# Minibinder replacements against an IS200-like transposase

The target was the transposase IS200-like protein from the FCB group.

Target sequence: MPASFCHIAVHIIFSTKNRKTWLKKPLAEEMYAYLYGIIINLKGIPISIGGIEDHIHILCLAPKELSMVDFMVKLKANSSKWFREKTKLDFHWQDGYAAFSVSKSNIDDVKDYIEHQADHHHNITVEEEFNALLKKHWDPNKLREKQSV

Starting minibinder: MTIEEAEEKVKELEEIVKRKGMDMRYIIVQIDKNNFLLKDLETGEIRIISRKETKEYEEYAVWLFPGN

The predicted pose of the binder on its target:
Amino acid sequence: MPASFCHIAVHIIFSTKNRKTWLKKPLAEEMYAYLYGIIINLKGIPISIGGIEDHIHILCLAPKELSMVDFMVKLKANSSKWFREKTKLDFHWQDGYAAFSVSKSNIDDVKDYIEHQADHHHNITVEEEFNALLKKHWDPNKLREKQSV
Amino acid sequence: MTIEEAEEKVKELEEIVKRKGMDMRYIIVQIDKNNFLLKDLETGEIRIISRKETKEYEEYAVWLFPGN
Repeated sequence: MPASFCHIAVHIIFSTKNRKTWLKKPLAEEMYAYLYGIIINLKGIPISIGGIEDHIHILCLAPKELSMVDFMVKLKANSSKWFREKTKLDFHWQDGYAAFSVSKSNIDDVKDYIEHQADHHHNITVEEEFNALLKKHWDPNKLREKQSV
Repeated sequence: MTIEEAEEKVKELEEIVKRKGMDMRYIIVQIDKNNFLLKDLETGEIRIISRKETKEYEEYAVWLFPGN
């Protein structure tokens, strides 16, 4: 099977422009649901979407036929347009994103992180959030066992 | 961003990837709409690739657009 037809699991992070805290409940949850729908329409498979008031975490299987760059352009453009139309507010995402491939063995840990987002990362860059995730997921002392012992 | 800024971001990401033992082969940092800095961590090669070319390097990759 050619590798070009496999879905790649990715953890994606991006923020609101200037870290404005637009994404409060219930708007945050509506944005998550809208992003979920966009990913499906683009032929991706969403696994988990969450965040805090100024940024989004997405875990998904990326679309097979779109580059990551084109996928992210469409995802961010469609969701920001929807938010502006729904709210009549001048909403924009910050330029940029960070993403990294997630191994099959790490999917559940990343999903749990997103669903149980306990830390608030106000006023940090996407790069700082990415570095924090690297510390969390690649700490040797935090490796999950795949078997019950 | 400038090529120099993109090179600095690649160095920062490479240090993190190597220090943490991540199983990543490619670092891809966007310079502008159509140009990306690619580093192949297995060969050490660094070059500028087009937007279309990025698709070839997505497996085991780290992407970054710093957003400033």

Nothing was measured in the laboratory: the structures were computed, and each effect was judged by how a prediction model rated the interface.

## The binder's fourth strand and its surroundings

The first candidate, A61E/W63I, came out behind the starting design in the prediction. The binder's Ala61 and Trp63 had made backbone hydrogen bonds with the target's Ser101 and Ala99, pairing strand with strand, and the tryptophan had rested against the target's Val10, Met68, Ala99 and Phe100. The candidate could not be placed reliably. A charge beside the paired backbones or a short, branched side chain at 63 may have fitted poorly, but the two effects could not be separated.

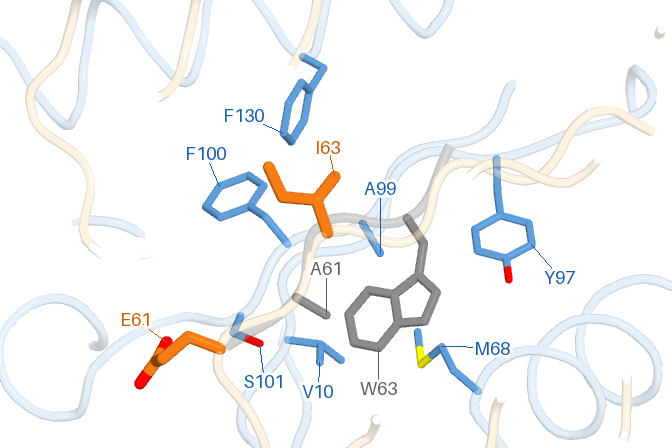
A61E/W63I laid onto the earlier pose near the target's Val10, Met68, Ala99, Phe100 and Ser101, with old side chains gray, new ones orange and target residues blue. In every panel, a dashed line is a polar contact in that particular model; some don't hold up in repeat predictions, and the text doesn't count them.

W63M alone left the modelled interface about level. Methionine kept the backbone bond to the target's Ala99 and the packing against Met68 and Ala99, while giving up Val10 and Phe100. A flexible hydrophobic chain apparently covered enough of this patch without an aromatic ring. The starting design remained the current lead.

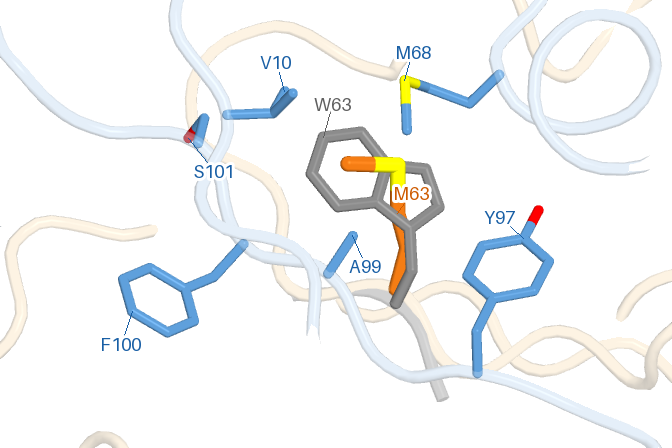
W63M beside the target's Val10, Met68, Ala99 and Phe100.

R51A, in the binder's second helix, also made no real difference to the prediction. Arginine had lain against the target's Val69 and formed a salt bridge with Asp70, whereas alanine made no lasting contact. The salt bridge therefore seemed dispensable, and the replacement was not kept.

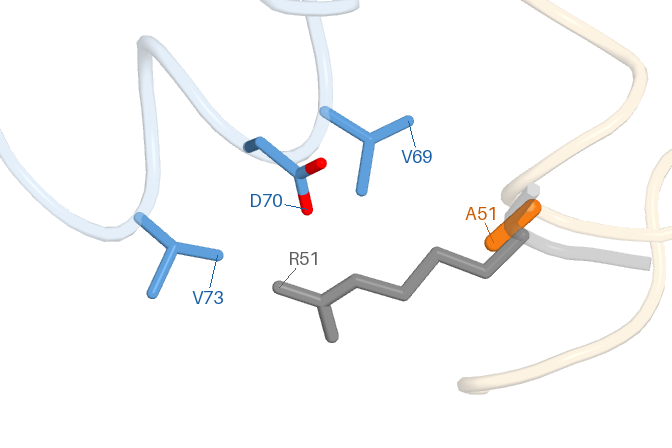
R51A near the target's Val69, Asp70 and Val73.

With Y60V, the modelled interface deteriorated. The binder's Tyr60, in the loop before the fourth strand, had only grazed the target's Ser101, yet the valine candidate had no dependable pose. So light a contact did not explain the loss, although tyrosine may have helped to shape the loop.

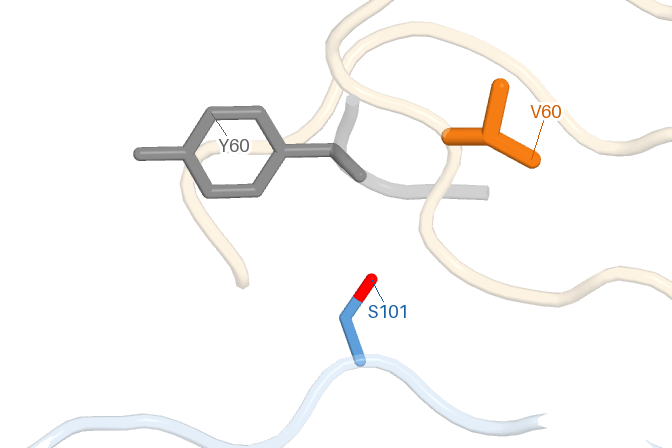
Y60V next to the target's Ser101.

L64M came out even with the current lead. The binder's Leu64, on the fourth strand, had made marginal contact with the target's Tyr97 and Ala98, while methionine reached Leu133 and Trp138. These hydrophobic partners suited methionine but brought no predicted gain, so leucine stayed.

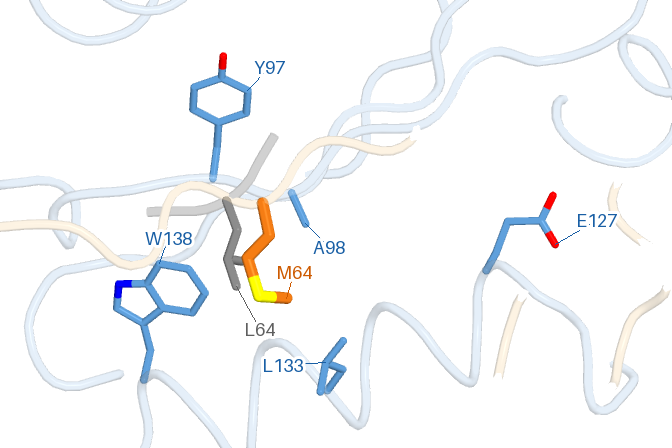
L64M among the target's Tyr97, Ala98, Leu133 and Trp138.

## The binder's second helix and the following loop

T54S fell behind in the prediction. The binder's Thr54 had only brushed the target's Ser67 and Val69, and with serine no convincing complex emerged. The missing methyl group may have mattered beside the hydrophobic Val69, but the contacts offered little explanation.

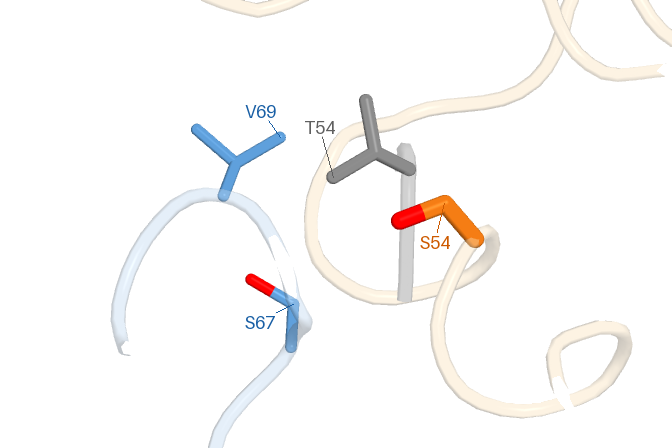
T54S near the target's Ser67 and Val69.

The modelled interface held steady with K55M. The binder's Lys55 had hydrogen-bonded to the backbone of the target's Lys64 and Leu66 and leaned against Leu66 and Ser67. Methionine, with no amino group to donate such bonds, kept only the Ser67 contact, and the binder's Glu58 also lost its packing against the target's Ser67 and Met68. The lysine's bonds appeared not to be essential, and the current lead was unchanged.

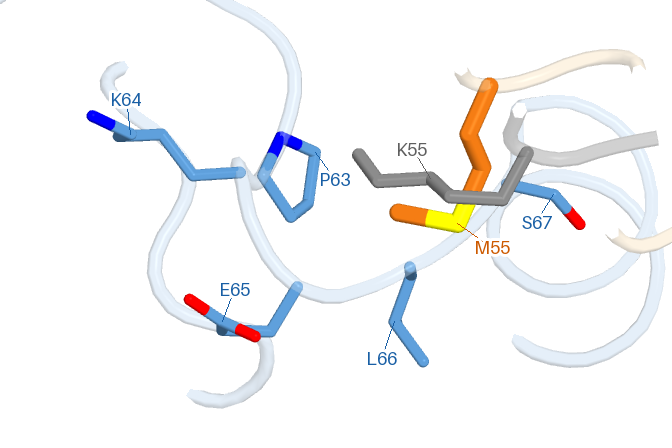
K55M alongside the target's Lys64, Glu65, Leu66 and Ser67.

E58D made the modelled interface deteriorate. From the loop after the helix, the binder's Glu58 had lain along the target's Ser67 and Met68 and hydrogen-bonded to the Met68 backbone. The aspartate candidate gave no trustworthy pose. Aspartate has the same charge but is one methylene shorter, which suggested that reaching the target's backbone mattered more than charge alone.

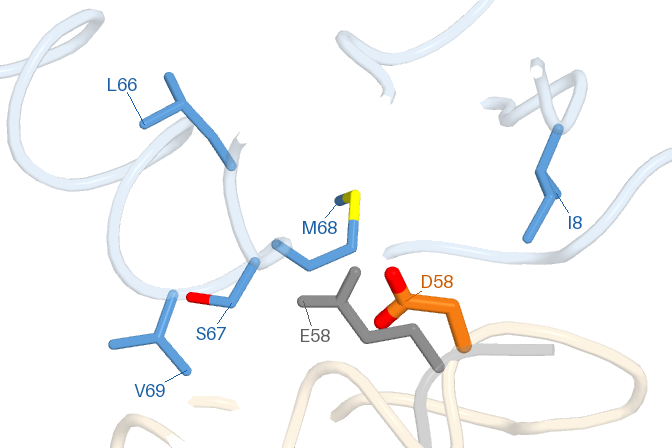
E58D near the target's Ser67, Met68 and Val69.

The candidate R51L/K55N came out behind, and its position on the target was uncertain. It removed both the side chain that had bridged to the target's Asp70 and the one that had bonded to the backbone of the target's Lys64 and Leu66. Each position had tolerated a different single replacement. Losing both sets of polar contacts may have been too much, or leucine or asparagine may itself have been unsuitable.

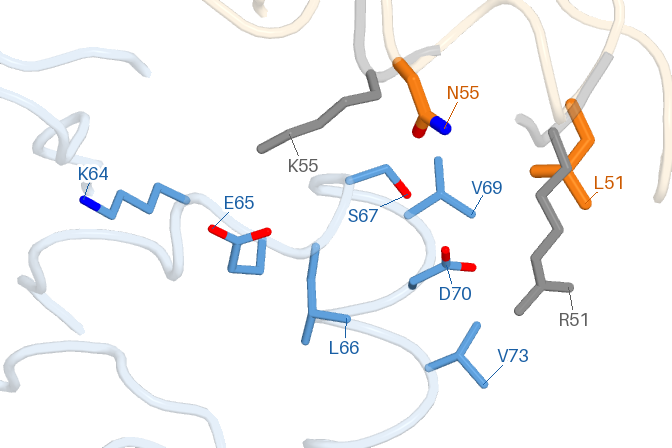
R51L/K55N facing the target's Lys64, Leu66, Ser67, Val69 and Asp70.

E59L neither helped nor hurt in the prediction. The binder's Glu59 had skimmed the target's Ala3, Ile8 and Ser101, and leucine skimmed only Ser101. This loop position seemed too peripheral for the loss of its charge to matter, and the starting design was still the current lead.

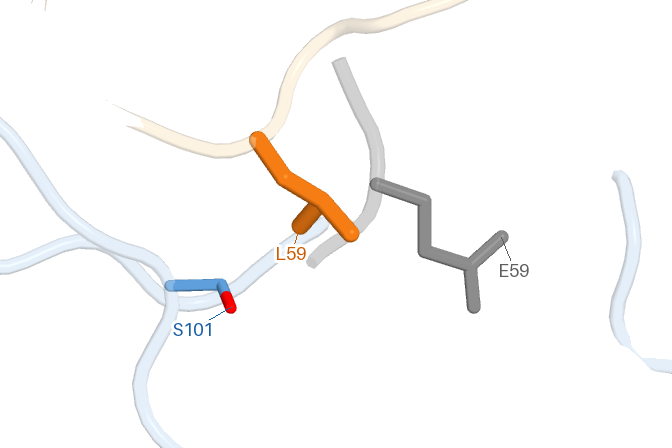
E59L near the target's Ser101, with the old binder laid onto the new pose.

## The binder's fourth strand and first helix

V62L finished level with the current lead. Valine on the binder's strand had rested against the target's Phe130, and the longer leucine reached Phe100 as well. Elsewhere, the binder's Lys20 gained a hydrogen bond to the backbone of the target's Ile124, and the binder's Met24 met Phe100, while Glu58 lost its packing against the target's Ser67. The aromatic patch seemed to accept either aliphatic residue, and valine was retained.

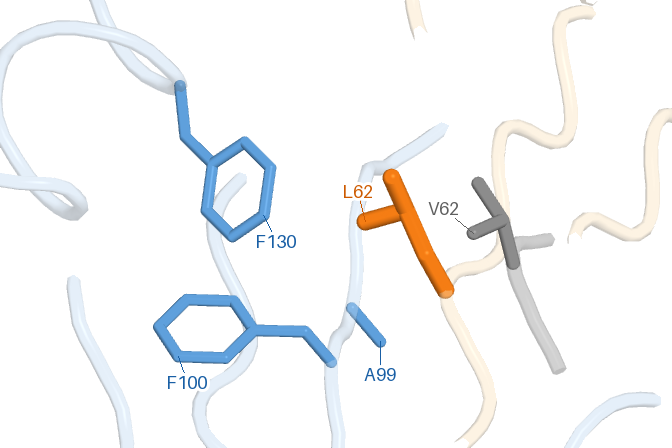
V62L against the target's Ala99, Phe100 and Phe130.

For K9L, in the binder's first helix, the prediction was again essentially unchanged. Lysine had made no persistent contact, whereas leucine settled against the target's Leu133 and His137. The binder's Leu64 also gained the target's Leu133 and Leu134, and the bond from the binder's Lys20 to the target's Ile124 appeared again. The extra hydrophobic contact gave no predicted advantage, and the replacement was not carried forward.

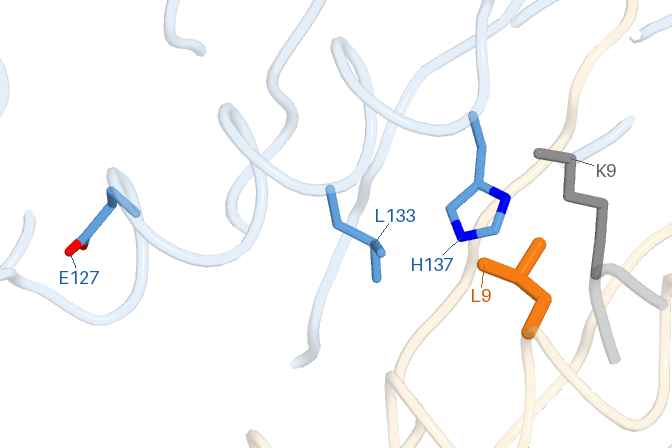
K9L beside the target's Leu133 and His137.

P66N came out far ahead in the prediction. Just past the fourth strand, the binder's Pro66 had made only glancing contact with the target's Asp95, while asparagine formed a backbone-to-backbone hydrogen bond with the target's Gly96. Proline lacks an amide hydrogen and restricts the backbone, so removing it probably let the strand pairing extend. The binder's Lys20 also bonded to the backbone of the target's Ile124, and the binder's Leu64 reached the target's Leu133, but both contacts had appeared before without benefit. This candidate became the current lead.

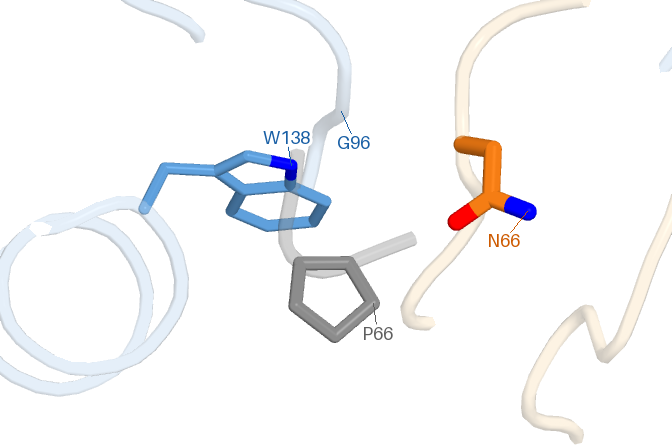
P66N near the target's Gly96 and Trp138, with the old binder laid onto the new pose.

With E59D/F65K, the modelled interface deteriorated sharply, leaving no reliable pose. In the current lead, the binder's Glu59 had contacted the target's Ile8, and the binder's Phe65 had sat against the target's Val69 and Tyr97 while pairing with the Tyr97 backbone. A charged lysine on that hydrophobic surface was a plausible cause, particularly as position 59 had tolerated leucine. Neither replacement was tried alone, however, so the aspartate could not be excluded.

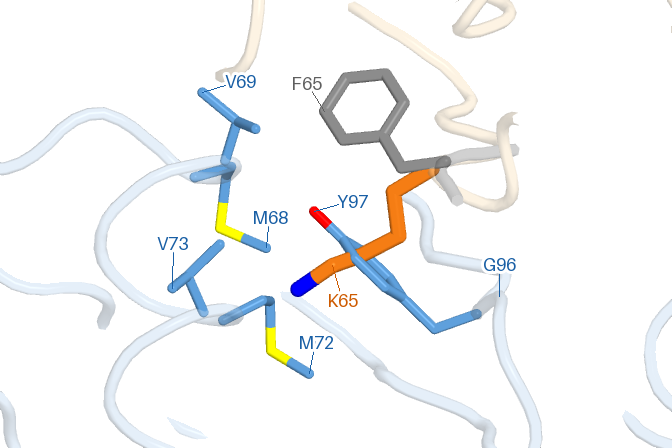
F65K laid onto the earlier pose among the target's Met68, Val69, Met72 and Tyr97.

F65L improved the modelled interface and joined P66N in the current lead. Like phenylalanine, leucine nestled against the target's Val69 and Tyr97 and kept the backbone bond to Tyr97. Some contacts elsewhere dropped out: the bonds from the binder's Lys55 and Asn66 to the target's Leu66 and Gly96, respectively, and the packing of the binder's Glu59 against the target's Ile8. The smaller hydrophobic side chain may have fitted more easily, but the contacts did not account for the gain.

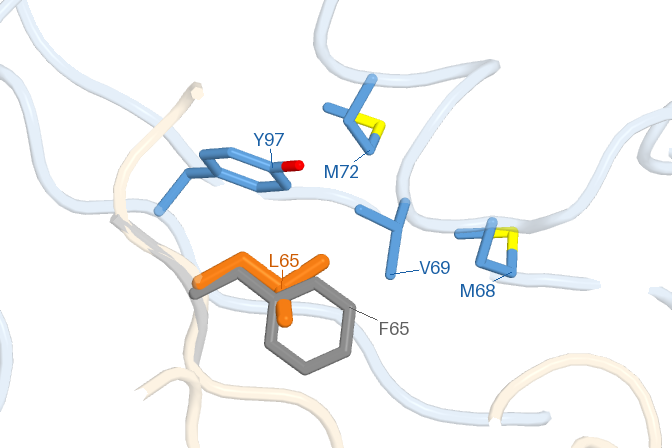
F65L among the target's Met68, Val69, Met72 and Tyr97.

## The binder's first helix and first strand

R19Q had no appreciable effect on the prediction. The binder's Arg19 had formed a salt bridge with the target's Glu129, and the neutral glutamine found no stable partner. Like the bridge at position 51, this one seemed to contribute little on its own. The current lead kept arginine.

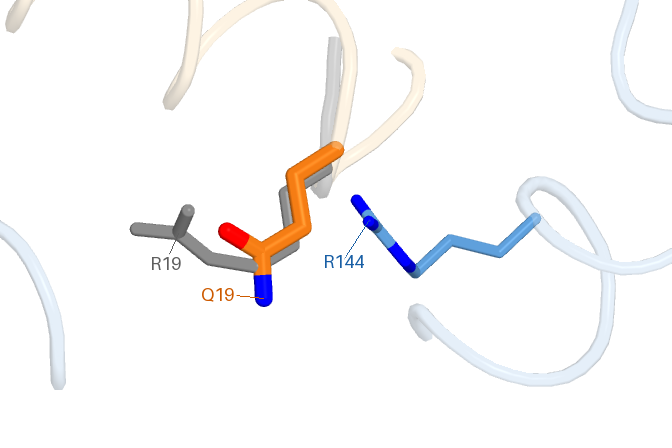
R19Q with the target's Arg144, the old binder laid onto the new pose.

K9A/D32E came out ahead and became the current lead. By this stage the binder's Lys9 had been lying against the target's His137 and hydrogen-bonding to it, whereas alanine scarcely reached it. Position 32, on the binder's first strand, made no steady contact as either aspartate or glutamate. The binder's Glu8 gained a salt bridge with the target's Lys136, and the binder's Glu12 shifted its packing from the target's His137 to Leu133 and Lys136. Removing the lysine may have freed these glutamates to engage the target's helix, but neither replacement could be credited alone.

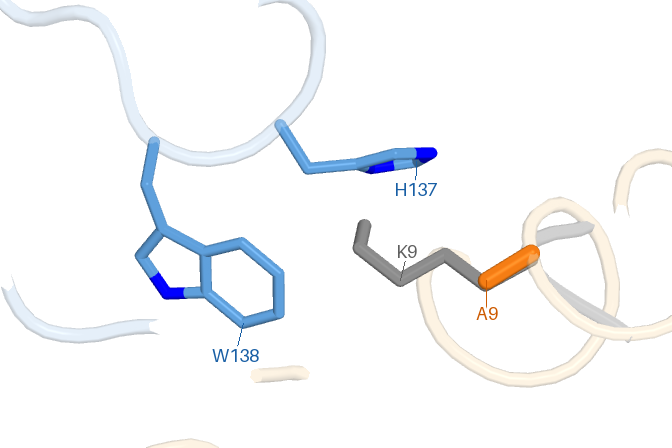
K9A near the target's His137 and Trp138.

## The interface as a whole

The best design carried K9A/D32E/F65L/P66N. It came out far ahead of the starting design, and its interface was predicted with confidence.

Final sequence: MTIEEAEEAVKELEEIVKRKGMDMRYIIVQIEKNNFLLKDLETGEIRIISRKETKEYEEYAVWLLNGN

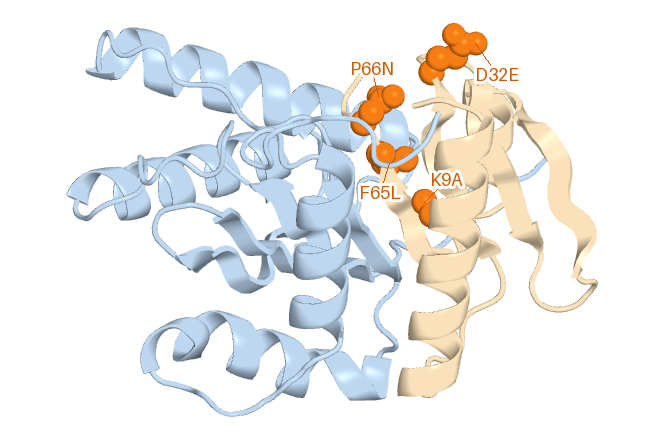
The final complex, with the target pale blue, the binder pale orange and the side chains that differ from the start as orange spheres.

The predictions favored a binder that paired its backbone with the target's stretch from Gly96 to Ser101, through binder positions 61, 63, 65 and 66. The largest gain came from asparagine in place of proline at 66, and its bond to the target's Gly96 was present again in the final model.

Along that strand, the predictions favored hydrophobic side chains. Valine or leucine served at 62 against the target's Phe130, tryptophan or methionine at 63 against Met68 and Ala99, and leucine or methionine at 64 near Leu133 and Trp138. At 65, beside the target's Val69 and Met72, leucine was preferred to phenylalanine.

On one flank, the predictions favored keeping the binder's Thr54, Tyr60 and Glu58, whose side chain reached the backbone of the target's Met68. On the other, the binder's Leu13, Ile16 and Met22 gathered around the target's Phe130, though they were never varied, and the binder's Glu8 and Glu12 formed salt bridges with the target's Lys136. The bridges from binder positions 19 and 51 each appeared optional, and extra hydrophobic contact at 9, 62 or 64 brought no predicted gain.

The predictions argued against proline at 66, serine at 54, aspartate at 58 and valine at 60. They also disfavored A61E/W63I, R51L/K55N and especially E59D/F65K, although the responsible replacement in each pair remained unresolved.